Nanobody variants against tomato STIG1

The target is Protein STIG1 from Solanum lycopersicum: SVTNHTYSTTNSYTNVALSARKVVFPPPRQLGKDNSDDDDLICKTCKRLSEHRTCCFNYFCVDLFTNRFNCGSCGLVCIVGTRCCGGICVDIKKDNGNCGKCNNVCSPGQNCSFGLCVSA

The starting nanobody, numbered sequentially rather than by an antibody scheme, is: ELQLVESGGGLVQAGGSLTVSCAASGDIRSLIVMGWSRQAPGKERELVAEIFRNGFTSYADTVKGRFTISRDNAKNTLYLQMNSLKPEDTAMYYCAAFRHSGVPETYDHWGQGTQVTVSG

Computed backbone of the complex, before any changes:
């Protein structure tokens, strides 16, 4: 199912609200006409790959923690220049905890600038 | 089977304009998202612009206001109009598409690229 994502609750969510856009993906042009058991199996087995995976739009098996197009919830798209890290859209050019890529934590005394940890 | 072929790259002086094109071998109306990425020598590939089936567009901060992504469905062609070019825009530019695969975490079709070189 598609759920609305609220991302503007505190200062910790300010950058996520600016970095994310809800987009409803249109269904595949053959949705509901495909009698292939493979499609049913994909959604039924989706969580076996990872507990963070879910079936979005009854078709896409995605990892909500890493998928830029379905970050944290189905259809929540991280805008260009941001990444989905742990289900949250982050600006990897500025985020000290995800500098340049997810989980790249800048050392104390450094700040993330243009995706690189640099001395303050 | 979807094939993407870029063209229109070349040498341009700083401050100039250039349009690169991407011809698709199939109907682009069914593609969920198309985009342009670029890769400069020694750097990671970065997504610079994308356009969704519903018309939503998104741009990297480094190109926002200077680059415009568009498509012509009748010609099955994606465009990137690049204005106010800077030497930092020098890169191989790749056309990409997400068609509707079972792995929607990344673009699943890529072209071979077209070189854009901006001399300052």
């Amino acid at each position: 199912s598609v759920t609305n994502h609220t991302y503007s609750t505190t200062n910790s969510y300010t950058n996520v609200a600016l970095s994310a856009r809800k987009v409803v993906f249109p269904p595949p042009r053959q949705l509901g006409k495909d009698n292939s058991d493979d499609d049913d199996l994909i959604c039924k087995t989706c969580k076996r790959l990872s507990e963070h995976r879910t079936c979005c739009f009854n078709y896409f098996c995605v990892d909500l923690f890493t998928n830029r197009f379905n970050c944290g919830s189905c259809g929540l798209v991280c805008i260009v220049g941001t990444r989905c890290c742990g289900g949250i859209c982050v600006d990897i050019k500025k985020d000290n905890g995800n500098c340049g890529k997810c989980n790249n934590v800048c050392s104390p005394g450094q700040n993330c600038s243009f995706g690189l940890c640099v001395s303050a | 089977e979807l094939q993407l072929v870029e063209s229109g790259g070349g040498l341009v002086q700083a401050g100039g304009s250039l349009t690169v094109s991407c011809a698709a071998s199939g109907d682009i109306r069914s593609l969920i998202v198309m985009g342009w990425s670029r890769q400069a020598p020694g750097k990671e590939r970065e997504l610079v612009a994308e356009i969704f089936r519903n018309g939503f567009t998104s741009y990297a901060d480094t190109v926002k206001g200077r680059f415009t992504i568009s498509r012509d469905n009748a010609k099955n062609t994606l465009y990137l109009q690049m204005n106010s070019l800077k030497p930092e825009d020098t890169a191989m530019y790749y056309c990409a598409a997400f068609r509707h695969s079972g792995v929607p975490e990344t673009y699943d079709h890529w072209g071979q690229g077209t070189q854009v070189t901006v001399s300052g």

Every structure here, and every gain, loss or tie in affinity, is a computed estimate rather than a measurement.

The first candidate makes two edits to the starting design, our initial baseline: S30→R in CDR1 and H100→G in CDR3. S30 has no consistent target contact, while H100 rests against the target's P28, Y59 and F60. Predicted affinity falls. No reliable pose emerges. Glycine removes the ring that made those contacts, a plausible cost, but the two edits cannot be separated here.

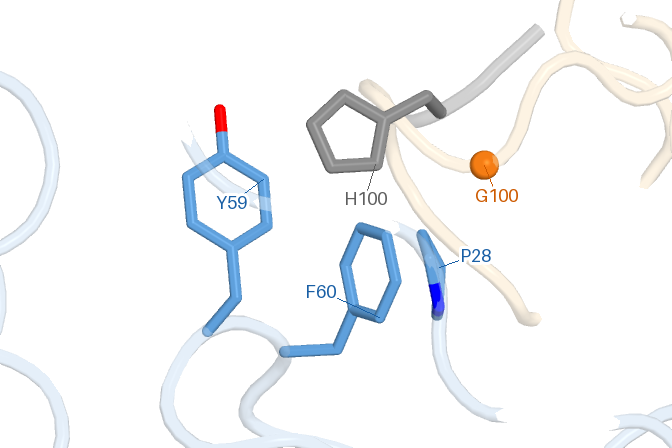
H100→G with target P28, Y59 and F60, showing the old side chain in gray, the new residue in orange and target residues in blue. Throughout, dashed lines are the polar contacts of just the one model drawn; a bond that most other predictions lack is treated as absent in the text.

Next is P104→D in CDR3. The proline lies against target F60, and its backbone hydrogen-bonds to target N67. This candidate scores below the baseline. Its placement is uncertain, but in this setting a flexible, charged aspartate may be a poor substitute for a rigid ring beside an aromatic surface.

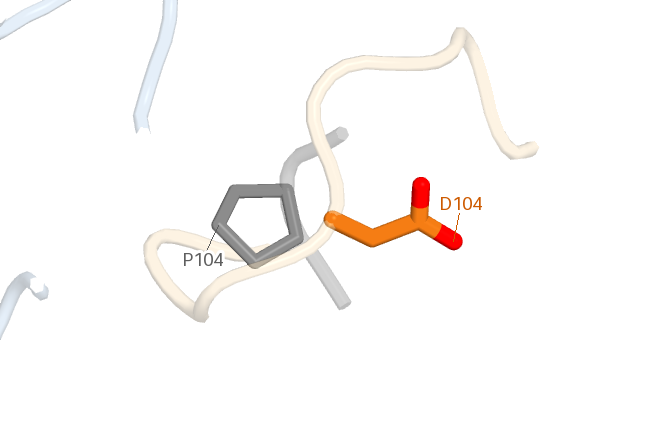
P104→D, with the old binder superimposed on the new pose and no target residue near enough to draw.

Another candidate pairs S30→R with S58→Y in CDR2. S30 has no regular partner, whereas S58 hydrogen-bonds to the backbone of target V80. Predicted affinity is lower, and the complex cannot be modelled with confidence. Tyrosine probably cannot put its hydroxyl where serine does, although R30 may share the blame.

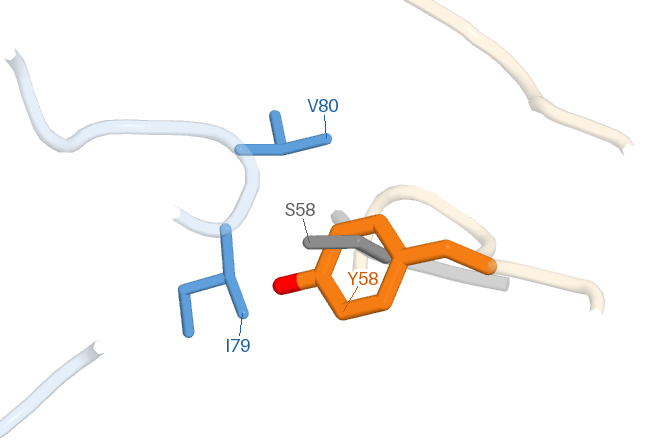
S58→Y beside target I79 and V80.

F98→Q and P104→Y come together in CDR3. F98 makes no lasting target contact, and P104 meets target F60 and N67. The candidate is expected to be a weaker binder. Its contacts cannot be trusted, but both replacements of P104 so far accompany a decline, suggesting that proline suits this version of the loop.

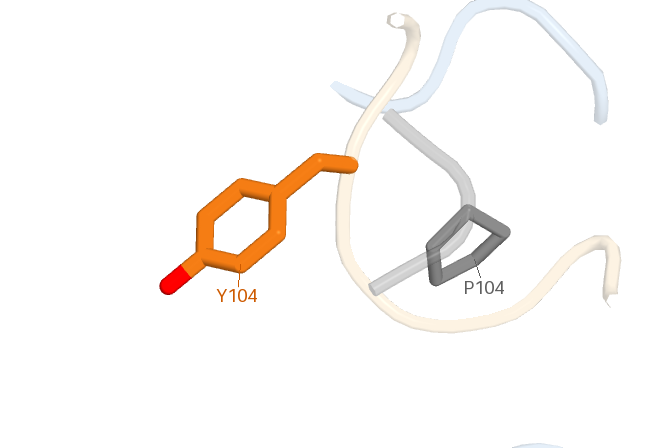
P104→Y, with the old binder overlaid on the new pose and no target residue within drawing range.

H100→V alone replaces the ring that touches target P28, Y59 and F60. Predicted affinity falls, with no dependable pose. This time the loss belongs to position 100. Like glycine, the short, branched valine may lack the reach or the effect on loop shape that histidine provides.

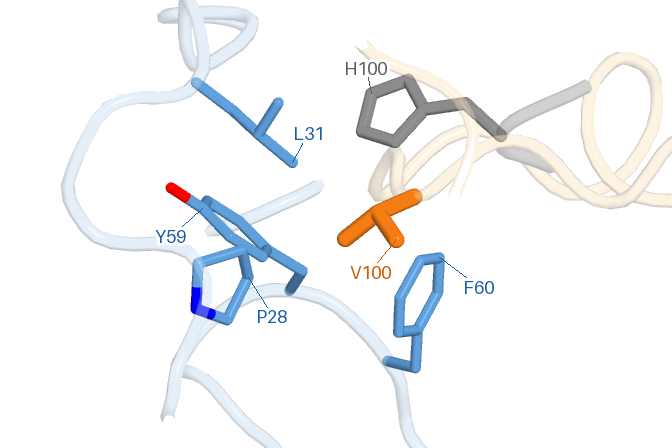
H100→V among target P28, L31, Y59 and F60.

In CDR2, N54→Y enlarges a residue that only grazes target V23. Predicted affinity is essentially unchanged, and the edit is not kept. The tyrosine lies along target V23, V24 and P26 and hydrogen-bonds to the V24 backbone, while binder S30 engages target R29. These added contacts do not explain the tie, a reminder that a larger interface need not be a better one.

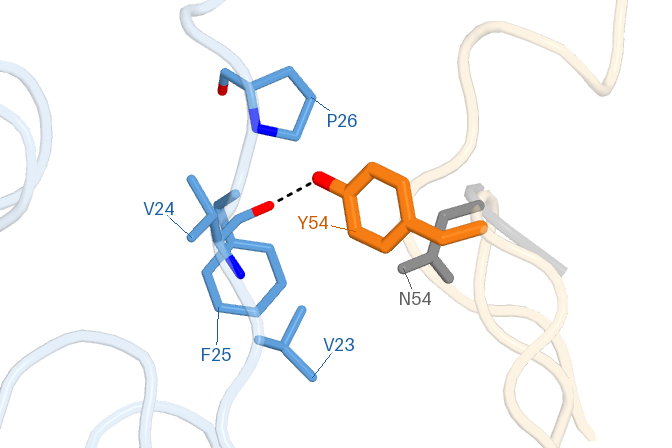
N54→Y alongside target V23, V24, F25 and P26.

E105→N removes a charge from a CDR3 residue resting on target N67. The candidate scores about level with the baseline, which stays in place. Asparagine hydrogen-bonds to the backbones of target T66 and R68 and touches N67 and R68. The pose shifts, and binder D27 gains a salt bridge to target R29, but binder L47 leaves target V80 and binder H100 leaves target P28 and F60. Gains and losses may cancel.

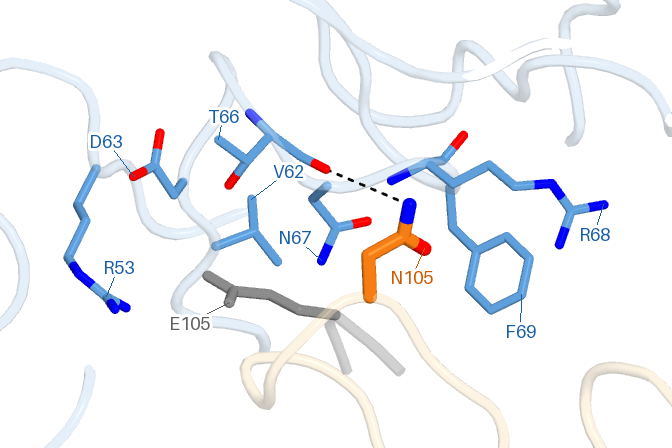
E105→N with target residues including T66, N67, R68 and F69.

Y59→F removes the hydroxyl from a binder CDR2 residue that just brushes target V80. Predicted affinity is lower, and no convincing pose is found. So faint a contact does not explain the loss; the hydroxyl might instead support the nanobody's own structure.

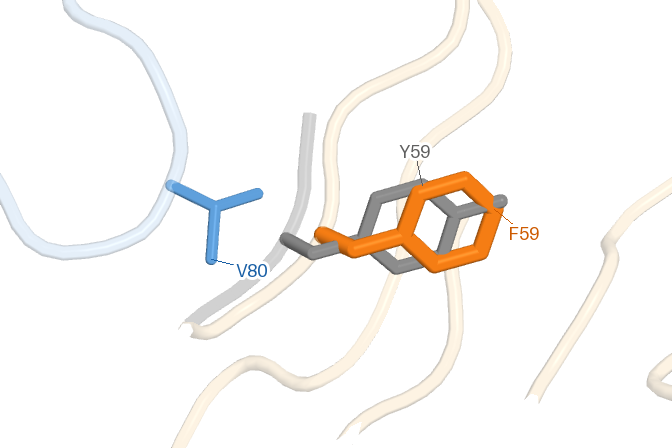
The binder's Y59→F near target V80.

Still working from the starting design, the next candidate combines F98→K and E105→D. F98 has no stable target partner, and E105 leans on target N67. Predicted affinity rises, and this becomes the baseline. In a shifted pose, both new residues touch target F69, and D105 keeps the N67 contact while hydrogen-bonding to the backbone of target R68. Binder S101 reaches target F60, while binder H100 loses target P28 and binder P104 loses its bond to N67. Lysine's long hydrocarbon stem may suit the F69 ring, and the shorter acid may fit closer to the target loop, but neither edit can take sole credit.

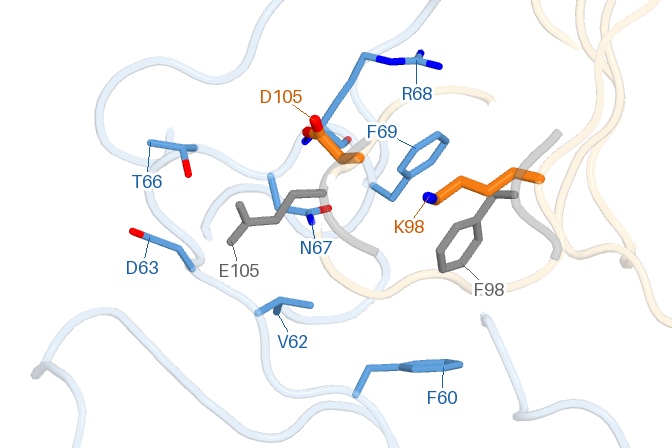
F98→K and E105→D with target residues including F60, N67, R68 and F69.

On this baseline, E50→Y and S58→V alter CDR2. E50 forms a salt bridge with target R68, S58 hydrogen-bonds to the backbone of target V80, and both sit against V80. The candidate scores far below the baseline and has no trustworthy pose. Tyrosine lacks the charge and valine the hydroxyl, so losing both polar anchors is a likely cause, though their shares are unknown.

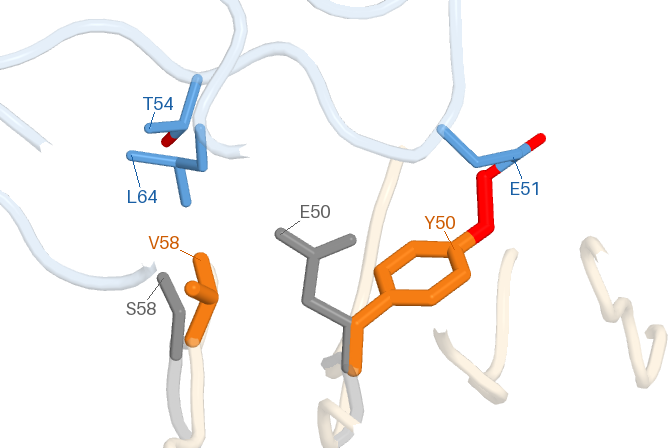
E50→Y and S58→V, with the old binder superimposed on the new pose and target E51, T54 and L64 drawn.

V33→W in CDR1 is paired with N54→M. V33 contacts target F69, while N54 only skims target V23 and V24. Predicted affinity falls sharply, leaving the binding geometry unresolved. Since position 54 accepts tyrosine in the starting design, the likelier cause is tryptophan crowding the space near F69, though it is not tested alone.

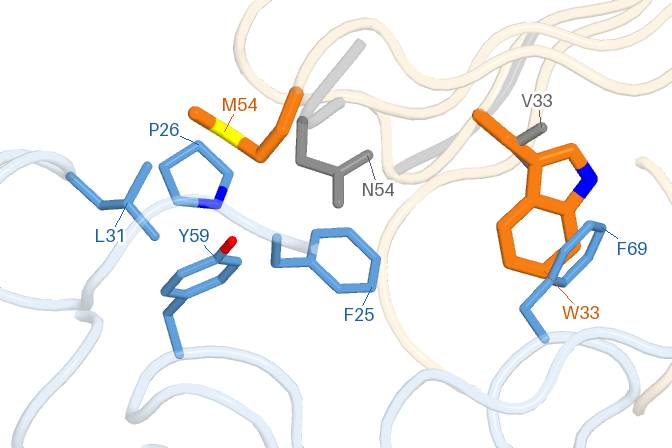
V33→W and N54→M, with the old binder overlaid on the new pose and target F25, P26, L31, Y59 and F69 drawn.

I32→F changes a CDR1 residue that now only grazes target F25. Predicted affinity is higher, and the edit joins the baseline. The new ring meets target F69, and binder F56 and S58 gain contact with target I79. Aromatic packing plausibly outweighs two apparent costs: binder S101 leaves target F60, and binder D61 approaches the similarly charged target D91.

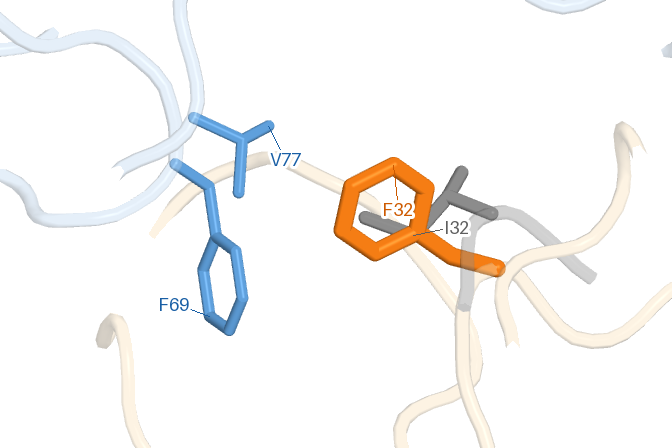
I32→F with target F69 and V77.

K98→G removes a side chain that lies against target F69. The result is expected to be a weaker binder, so lysine stays. Glycine makes no persistent contact, binder D105 also loses F69, and the contacts with target I79 disappear, despite a few gains elsewhere. Lysine may both cover F69 and help position CDR3, which glycine could loosen.

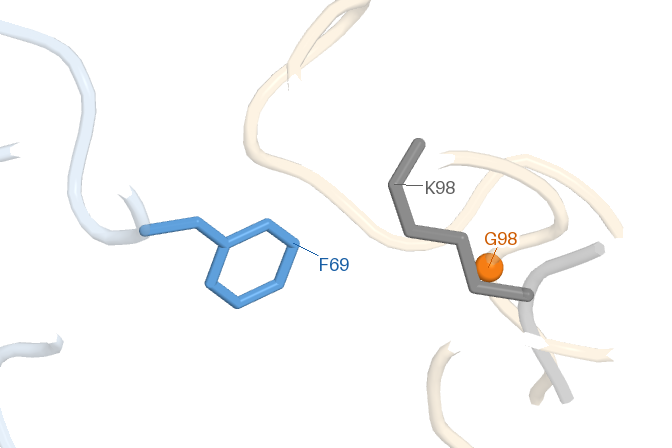
K98→G next to target F69.

F52→L trims a CDR2 residue touching target F69 and V77. Predicted affinity holds about steady, and the baseline keeps phenylalanine. Leucine retains V77 and meets target F25 in place of F69, while binder H100 loses target F60. Hydrophobic bulk may matter more at position 52 than an aromatic ring.

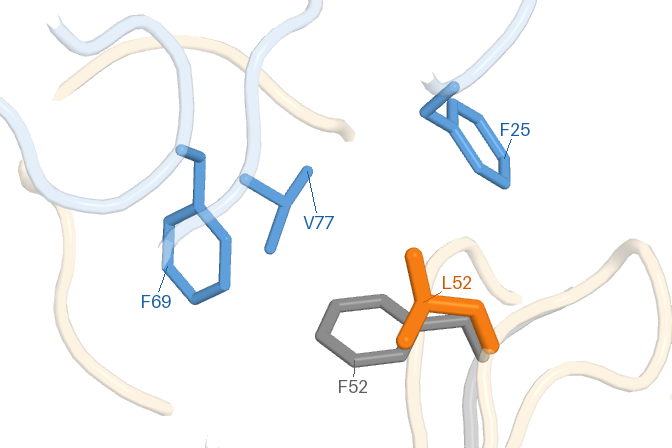
F52→L among target F25, F69 and V77.

The binder's R29→Y in CDR1 and N54→I change two residues with no consistent target contact in the current baseline. This candidate scores below it. Y29 remains unengaged and I54 touches target V23, but binder D105 loses its contact with target F69 and its bond to the R68 backbone. An indirect disturbance of CDR3, from either edit, may be responsible.

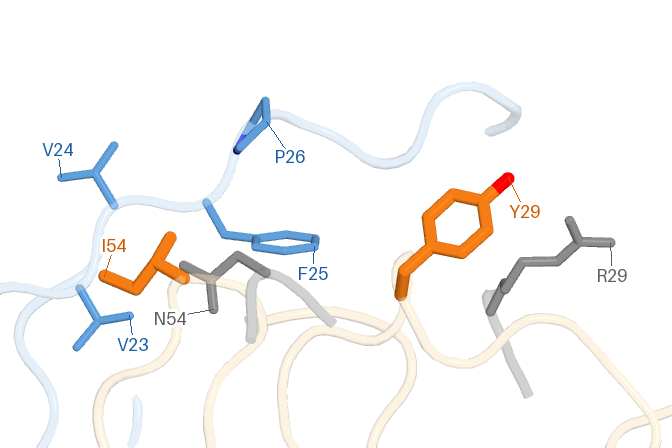
R29→Y and N54→I, shown with target V23, V24, F25 and P26.

P104→D is now made on the baseline carrying F32, K98 and D105, where the proline has no stable target contact. Predicted affinity rises slightly, and the edit is kept. Aspartate only brushes target N67 and F69, but the backbone of binder V103 gains a hydrogen bond to N67, and binder D105 settles against target R68. The same edit lowers predicted affinity in the starting design, where proline has contacts to lose. With those gone, freeing the backbone may let its neighbors fit better.

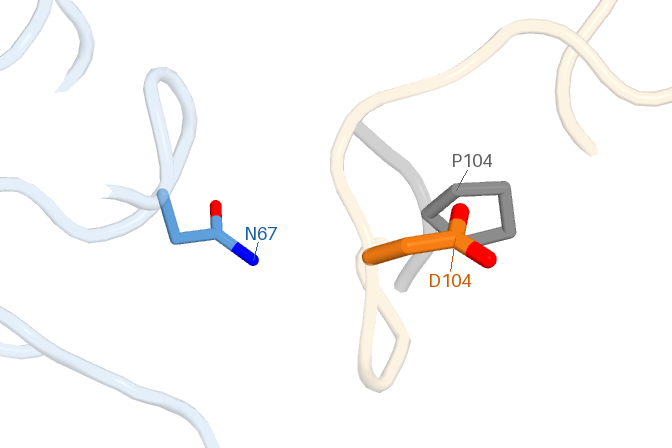
P104→D near target N67.

The best design overall carries I32→F, F98→K, P104→D and E105→D. Its predicted affinity is far higher than the start's, and its interface is modelled with moderate confidence. Its sequence is: ELQLVESGGGLVQAGGSLTVSCAASGDIRSLFVMGWSRQAPGKERELVAEIFRNGFTSYADTVKGRFTISRDNAKNTLYLQMNSLKPEDTAMYYCAAKRHSGVDDTYDHWGQGTQVTVSG

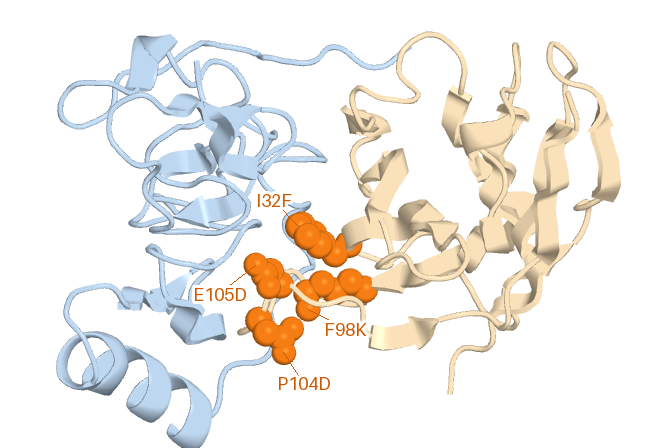
The whole final complex, with the target pale blue, the binder pale orange and side chains that differ from the start as orange spheres.

The predictions favor a binder that gathers around the target loop bearing N67, R68 and F69. An aromatic ring at binder position 32 and a long lysine at 98 meet F69, while a hydrophobic residue at 52, phenylalanine or leucine, covers target V77. A short polar side chain at 105 reaches the R68 backbone, with aspartate favored in combination with K98. The predictions also favor keeping the binder's acidic E50 for its salt bridge to R68, the small hydroxyl of S58 for the backbone of target V80, and histidine at 100 near target F60.

The changes to avoid are shrinking binder residues 98 or 100, removing the hydroxyl of binder Y59 and, judging from paired edits, putting a bulky ring at 33, 50 or 58. Extra contacts from position 54 bring no predicted benefit. Position 104 depends on its surroundings: proline is favored while it touches the target, and aspartate slightly once that contact is gone.